# A nanobody against an ATP-cone protein

The target was an ATP-cone domain-containing protein from a Candidatus Saccharibacteria bacterium.

Target sequence: MNEPHVLKRKTGQPEKFDALKLHSSIVAACLAVRAHDGEAHITAERVCRHVLDWLTTKSEVTSADIRRIAATHLSNYHSEAGYMYEHHSLMV

Starting nanobody, numbered sequentially along the chain: DVQLVESGGGLVQPGGSLRLSCAASESIAGIPAIAWYRQGPGEQRELVAVIFGETYTYYADSVKGRFTISRDNAKNMVYLLMSNLRPEDTAVYYCNRDPNGPWGQGTQVTVSS

Predicted complex (target, then binder):
Amino acid sequence: MNEPHVLKRKTGQPEKFDALKLHSSIVAACLAVRAHDGEAHITAERVCRHVLDWLTTKSEVTSADIRRIAATHLSNYHSEAGYMYEHHSLMV
Amino acid sequence: DVQLVESGGGLVQPGGSLRLSCAASESIAGIPAIAWYRQGPGEQRELVAVIFGETYTYYADSVKGRFTISRDNAKNMVYLLMSNLRPEDTAVYYCNRDPNGPWGQGTQVTVSS
């Protein structure tokens, strides 16, 4: 529905949410734990849906909040990828 | 190494409609997400719409209800149908599969009376 206001953790400054960047970062996490390309893409789509649905209920979040929710959902599909995502920066 | 080429931009009056096309050099059937971005004068490039897989879509609030992204895998095309256009929609529009680039030349949309 409405895009949330996303704030940088350190500065509190607003930043634009980019759903394609979120999707790409989840794919990268899946590939880092050697998931097959098809599995990685399907998983990333499902995790993105969960995160986007969660975001519709929020007016303001941090990028750390988004990463935490994404990691939680990713772990439900692929625990190793979820760990990798939560504990490493995969933004490129 | 799929190349994406934007077309279909032009000059349109407020309230008008326009369909942008994104032609791929190779099959897009295996590309999991394709997006449209835009960059207005003096602004940063911003996400407009994404299509994930074949049917799941996401829209920026500024265009929701007015724009529709779609894909036609048989023609290797992604489209952005823009309706009820406003002057603030004036921008260069880009289609992209990799947010880190590279970016094409884009297609100019100008909404003015």

Nothing here rests on a binding measurement, since every structure and every effect is a prediction.

## The CDR2 side

Round 1 changed the nanobody's Tyr58 to Phe. This CDR2 tyrosine lay against the target's Phe17, Ala19 and Leu52 and made a hydrogen bond to its Glu3. The edit was expected to reduce affinity, and the starting sequence remained the working design. The variant could not be placed reliably on the target. Phenylalanine lacks only the hydroxyl, so a polar group on this ring probably mattered.

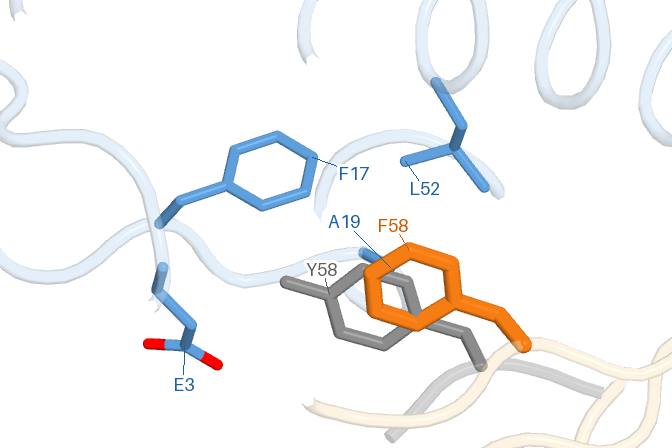
Tyr58 to Phe beside Glu3, Phe17, Ala19 and Leu52, with the old side chain gray, the new one orange and target residues blue. Throughout, dashed lines are the polar contacts of just the one model drawn; some don't hold up in repeat predictions, and the text doesn't count them.

Round 2 took the same residue, with the same neighbors, from Tyr58 to Ile. The predicted effect was strongly negative, and again no dependable binding position emerged. Isoleucine is hydrophobic but short and branched, and it may have replaced neither the ring's flat face nor its polar tip.

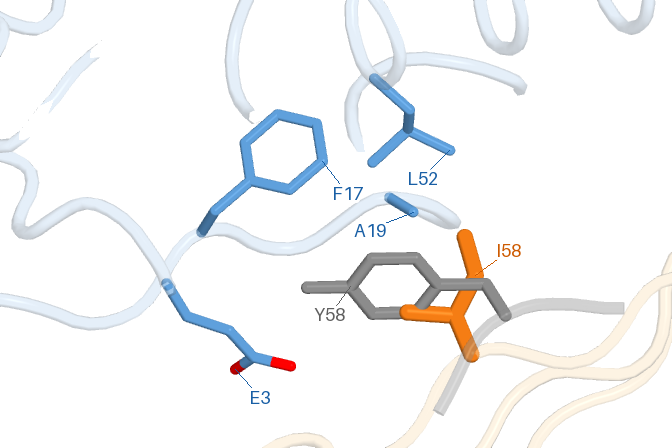
Tyr58 to Ile, shown with the target's Glu3, Phe17, Ala19 and Leu52.

Round 3 moved two residues along CDR2, changing Tyr56 to Leu. That tyrosine rested on Arg49 and Leu52 in a target helix. By the model, the variant was more likely to bind, and it became the working design. The leucine met Glu45 and Arg49. Charged side chains have hydrocarbon stems, and a compact nonpolar group may have settled against these more easily than the larger ring did.

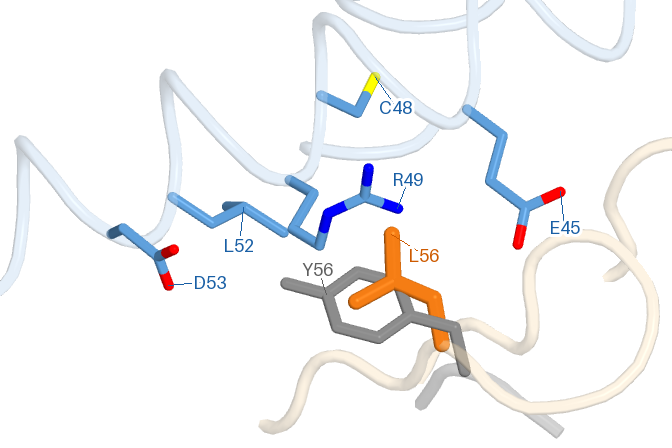
Tyr56 to Leu near the target's Glu45, Cys48, Arg49, Leu52 and Asp53.

In round 4 the edit was Val50 to Trp, at a CDR2 residue touching the target's Leu20. A large loss of affinity was predicted, so valine stayed. With no trustworthy structure of the complex, the cause could only be inferred: the largest amino acid probably did not fit where a small one already reached the target.

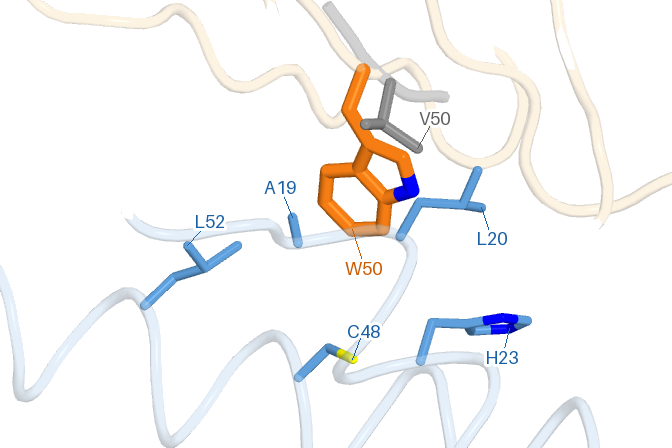
Val50 to Trp among the target's Ala19, Leu20, His23, Cys48 and Leu52.

## CDR1 and the neighboring CDR2

Round 5 changed Ala33 to Leu in CDR1, where the alanine sat against the target's His23. The model made this variant much less likely to bind and gave it no convincing orientation. Where a methyl group already touches the partner, three more carbons may simply push the surfaces apart.

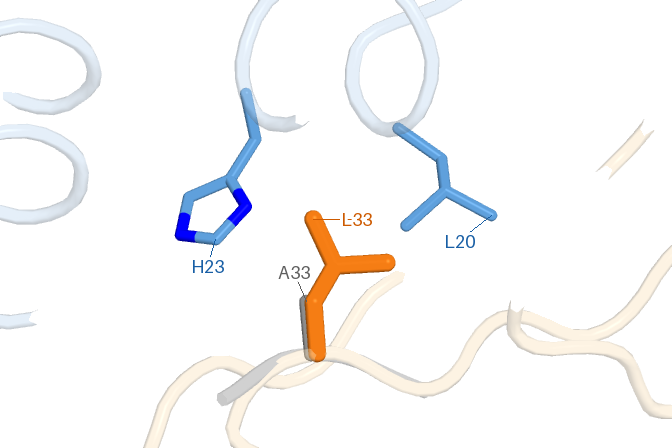
Ala33 to Leu near the target's Leu20 and His23, with the variant laid onto the earlier design's pose.

Round 6 went the other way at that His23 contact, from Ala33 to Gly. This too was expected to reduce affinity sharply, and the binding position was again uncertain. Glycine removes the methyl and frees the backbone, either of which could have been costly. The pair of results suggested a narrow size requirement, and alanine was retained.

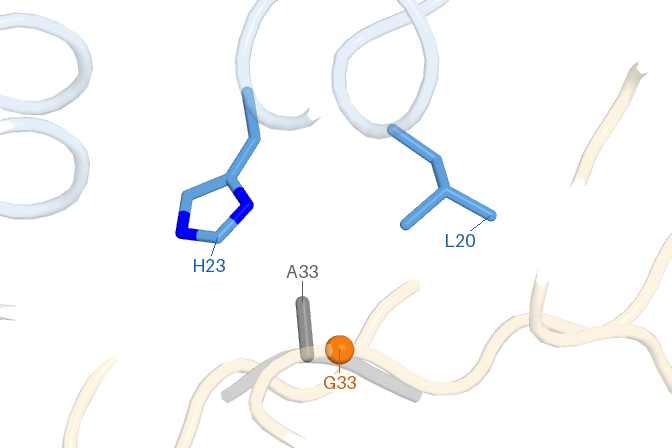
Ala33 to Gly, shown with the target's Leu20 and His23.

Round 7 returned to CDR2 for Tyr58 to Leu. In the working design, the tyrosine still covered the target's Phe17, Ala19 and Leu52, though its hydrogen bond to Glu3 no longer appeared. The predicted effect was heavily negative, and the variant had no reliable placement. As with isoleucine, a nonpolar side chain without a ring seemed a poor substitute, even though leucine had suited position 56.

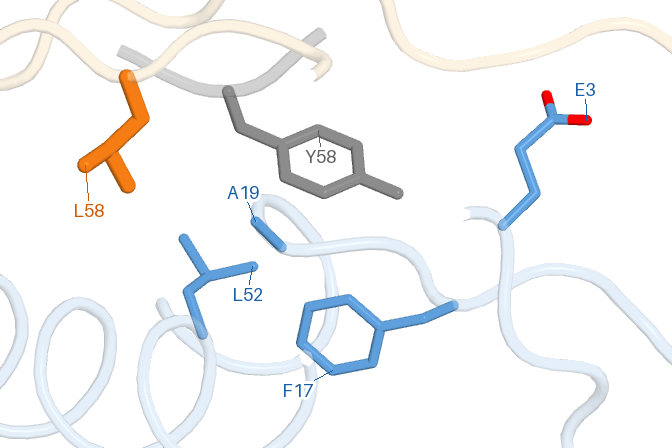
Tyr58 to Leu beside the target's Glu3, Phe17, Ala19 and Leu52.

Round 8 tried Gly30 to Phe, at a CDR1 position that only grazed the target's His41. Expected affinity was essentially unchanged, and the edit was not adopted. The phenylalanine also just brushed His41, while elsewhere the nanobody's Leu56 picked up Cys48. The ring apparently found little to lie against at this edge of the interface.

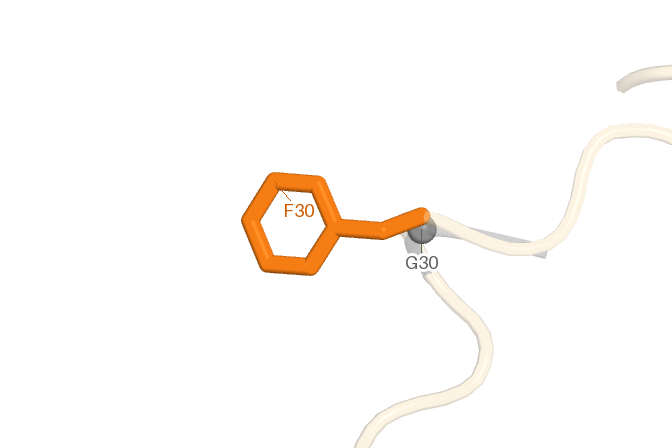
Gly30 to Phe, with no target residue close enough to be drawn.

In round 9 the edit was Phe52 to Arg. This CDR2 ring contacted the target's Ala19 and His23. The variant was far less likely to bind, by the model, and could not be positioned with confidence. Although the target's Glu45 was nearby as a possible partner, burying a charge in place of a hydrophobic ring probably cost more than any pairing could repay.

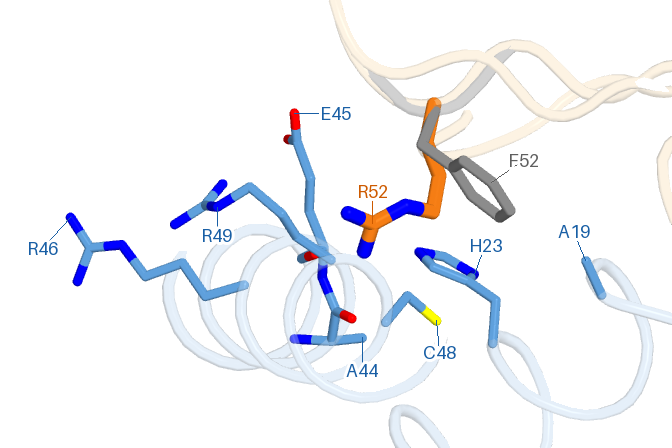
Phe52 to Arg, laid onto the earlier design's pose, with target residues including Ala19, His23, Glu45, Cys48 and Arg49.

Round 10 changed Gly30 to Pro, again at the residue skimming the target's His41. The edit was expected to enhance affinity, and it joined Leu56 in the working design. The proline touched the target's Gly38. The nanobody's Pro32 drew away from His23 and His41, while its Phe52 gained Cys48 and Leu52. Since proline restricts the backbone, the benefit may have come from reshaping CDR1 and shifting how the nanobody sat.

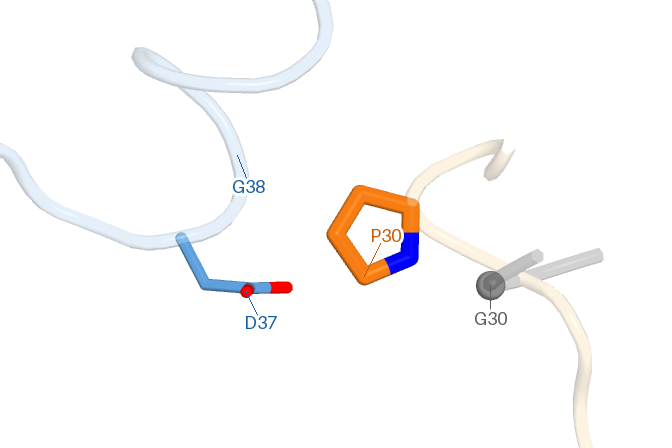
Gly30 to Pro near the target's Asp37 and Gly38.

Round 11 combined two CDR1 edits, Pro30 to Ser and Ala33 to Gly, at residues touching the target's Gly38 and His23 respectively. Their joint predicted effect was strongly negative, and both were dropped. Ser30 made only glancing contact with His41, as did Gly33 with Leu20. The nanobody's Pro32 returned to both histidines and its Glu46 regained a salt bridge with Lys16, but Phe52 lost Cys48 and Leu52. Glycine at 33 had already fared badly alone, so it could have explained the loss without any contribution from serine.

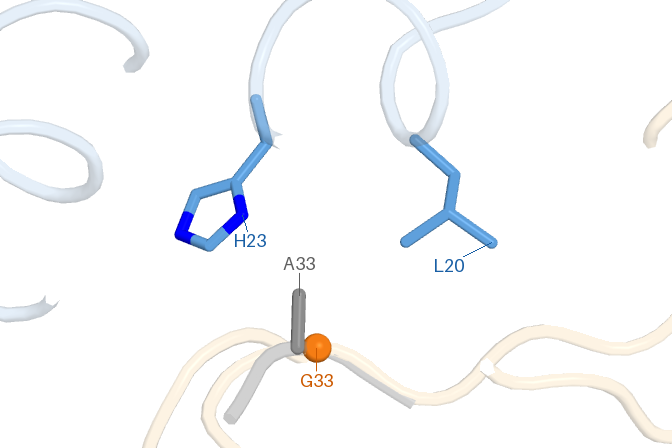
The Ala33 to Gly edit of this pair, with the target's Leu20 and His23.

Round 12 tested Tyr58 to Lys. The tyrosine now touched the target's Met1 as well as Phe17, Ala19 and Leu52. Affinity was expected to fall steeply, and no credible complex was obtained. Lysine could in principle have paired with the target's Glu3, but a flexible, charged chain was probably a poor cover for this nonpolar patch.

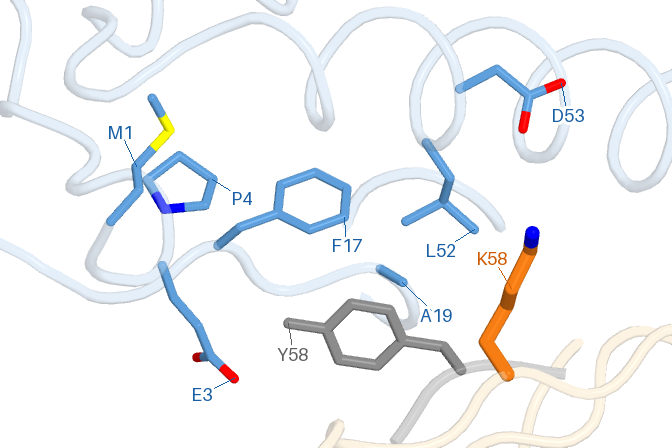
Tyr58 to Lys among target residues including Met1, Glu3, Phe17, Ala19 and Leu52.

## Across the three CDRs

Round 13 paired Phe52 to Ile with Asn96 to Met. The phenylalanine spanned the target's Ala19, His23, Cys48 and Leu52, whereas the asparagine, in CDR3, scarcely reached Leu20. The predicted effect was positive, and both edits entered the working design.

Ile52 lay against His23, Glu45 and Cys48, and Met96 remained at the fringe of Leu20. The nanobody's Leu56 gained Leu52 and its Pro32 recovered His23 and His41, while Pro30 left Gly38. A smaller hydrophobic residue at 52 may have let its neighbors settle closer, but neither edit was tried alone, so the credit could not be divided.

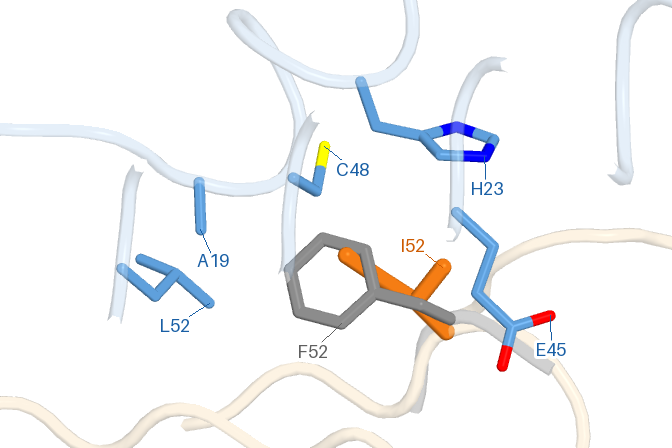
The Phe52 to Ile edit of this pair, with the target's Ala19, His23, Glu45, Cys48 and Leu52.

Round 14 changed Leu56 to Met and Tyr58 to Gly. The leucine contacted the target's Cys48, Arg49 and Leu52, and the tyrosine its Phe17, Ala19 and Leu52. By the model, binding became much less likely, with no well-defined placement. Given the earlier results at 58, removing the whole ring was the natural suspect, though methionine's own effect remained unknown.

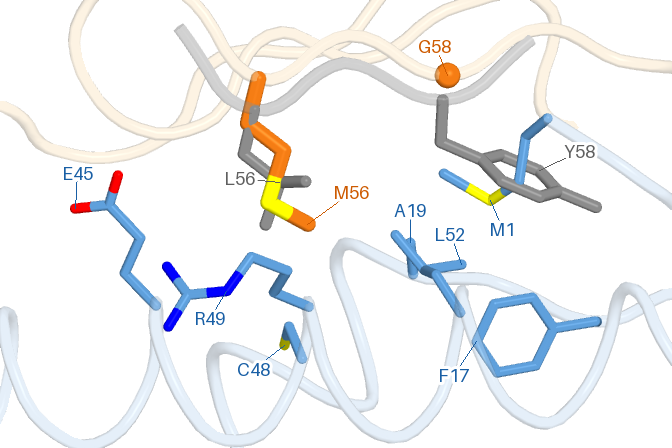
Leu56 to Met and Tyr58 to Gly, with target residues including Phe17, Ala19, Cys48, Arg49 and Leu52.

Round 15 brought together Pro30 to Ile and Leu56 to Arg. The proline by now only skirted the target's His41, while the leucine sat on Cys48, Arg49 and Leu52. The pair was expected to reduce affinity greatly, and its binding position was unresolved. Arginine would have put a positive charge on a hydrophobic contact beside the target's own Arg49. That was a plausible cause, although a change in CDR1 could not be excluded.

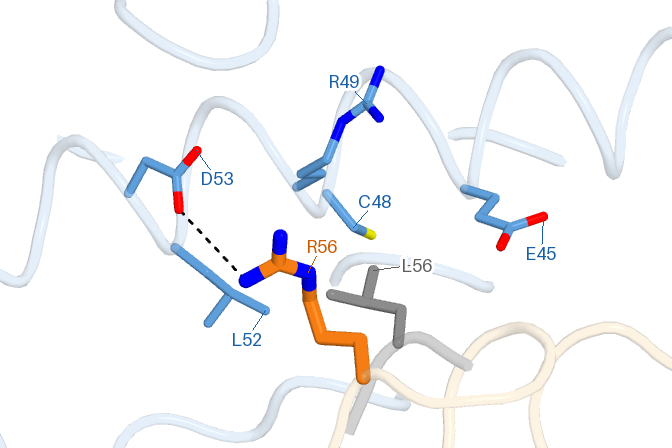
The Leu56 to Arg edit of this pair, near the target's Glu45, Cys48, Arg49, Leu52 and Asp53.

Round 16 changed Pro30 to Gly, restoring the original residue at the margin of the target's His41. The predicted effect was neutral, and the working design kept its proline. Glycine made the same faint contact. Whatever proline had offered in round 10 apparently mattered less once Ile52 and Met96 were present, a reminder that an edit's value can depend on the rest of the sequence.

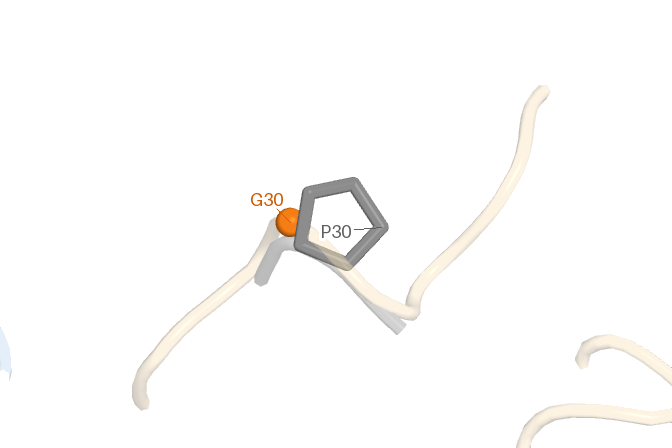
Pro30 to Gly, with no target residue near enough to be shown.

Round 17 combined Gly53 to Asn in CDR2 with Met96 to Phe in CDR3. The old residues made only slight contact with the target's Glu45 and Leu20 respectively. This variant was much less likely to bind, by the model, and was set aside. Yet Asn53 lay against Glu45 and formed a hydrogen bond to it, while Phe96 still just grazed Leu20. The contacts did not explain the loss. Strain in the CDR2 turn or crowding by the new ring were possibilities.

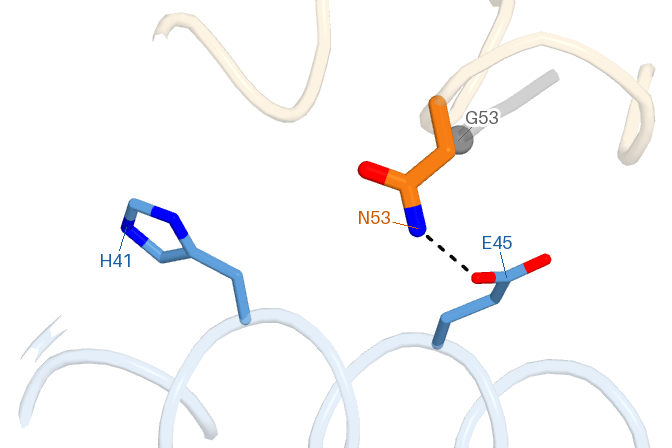
The Gly53 to Asn edit of this pair, beside the target's His41 and Glu45.

Round 18 changed Tyr58 to His, at the ring lying across the target's Phe17, Ala19 and Leu52. Expected affinity stayed about level, and tyrosine was retained. Histidine preserved those same contacts. Like tyrosine, it is a flat ring that can form hydrogen bonds, a combination that Phe, Ile, Leu, Lys and Gly all lacked. That may be why it was tolerated, although it showed no bond to Glu3.

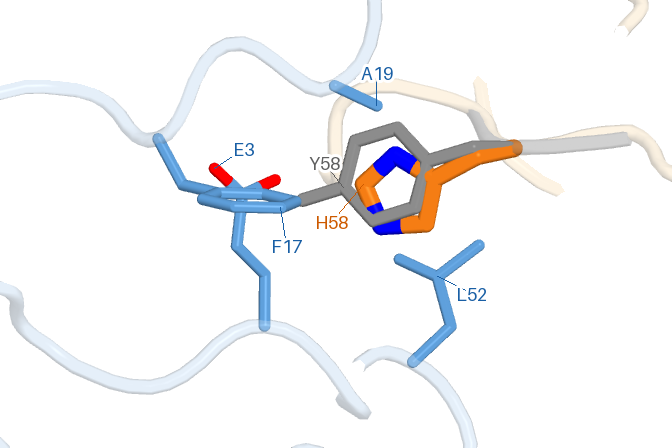
Tyr58 to His, shown with the target's Glu3, Phe17, Ala19 and Leu52.

Round 19 made two edits in CDR1, Pro32 to Gly and Ala35 to Lys. The proline rested against the target's His23 and His41, and the alanine against Leu20. A strongly negative effect was predicted, and the variant found no reliable position. Glycine may have loosened the loop and given up the histidine contacts, or lysine may have forced bulk and charge against Leu20. Their effects were not separated.

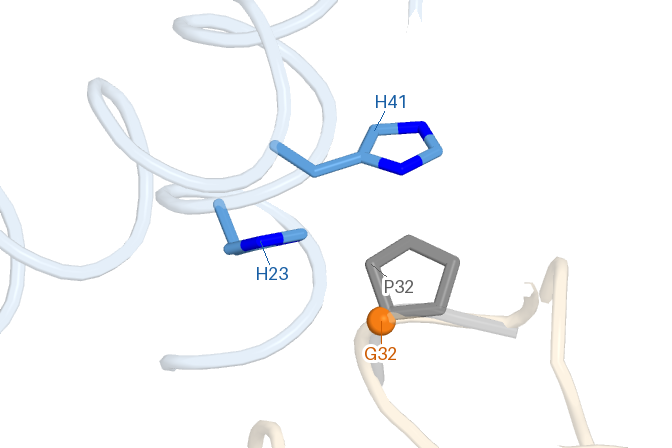
The Pro32 to Gly edit of this pair, laid onto the earlier design's pose, with the target's His23 and His41.

## The whole interface

The best design overall came from round 13 and carried Gly30 to Pro, Phe52 to Ile, Tyr56 to Leu and Asn96 to Met. By the model it was far more likely to bind than the starting nanobody, though its interface was predicted with only moderate confidence.

Its sequence: DVQLVESGGGLVQPGGSLRLSCAASESIAPIPAIAWYRQGPGEQRELVAVIIGETLTYYADSVKGRFTISRDNAKNMVYLLMSNLRPEDTAVYYCMRDPNGPWGQGTQVTVSS

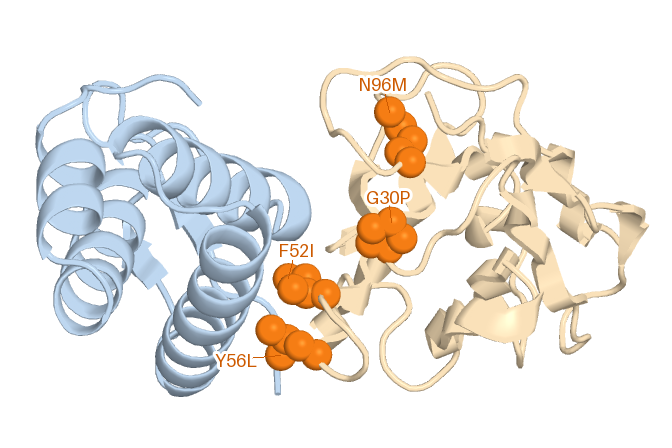
The whole final complex, with the target pale blue, the nanobody pale orange and the side chains that differ from the start as orange spheres.

The predictions favored a close, largely nonpolar fit over the target's helices. Around its Leu20 and His23, the nanobody used small side chains: Ala33, Ala35 and Val50, flanked by Pro32 and Pro99. Alanine was preferred at 33 to both a larger and a smaller residue, and valine at 50 to tryptophan. Along the helix bearing Glu45, Cys48, Arg49 and Leu52, medium-sized aliphatic residues fared best, namely Leu56 and Ile52, the latter tested only alongside Met96. Over the target's Phe17, Ala19 and Leu52, position 58 called for a ring with a polar group, either tyrosine or histidine.

The nanobody's framework supplied the polar contacts. Tyr37 made a hydrogen bond to the target's Asp18, Glu46 formed a salt bridge with Lys16, and Asp61 and Lys64 bonded to the target's N-terminal backbone. None of these was edited, so their importance was untested. Position 30 lay at the edge and accepted quite different residues, with proline's advantage depending on context.

The predictions argued against added bulk at 33 or 50, removal of the methyl at 33, and loss of either the ring or its polar character at 58. They also disfavored positive charges on the hydrophobic contacts, directly at 52 and 58 and less certainly at 35 and 56, where such edits came only in pairs.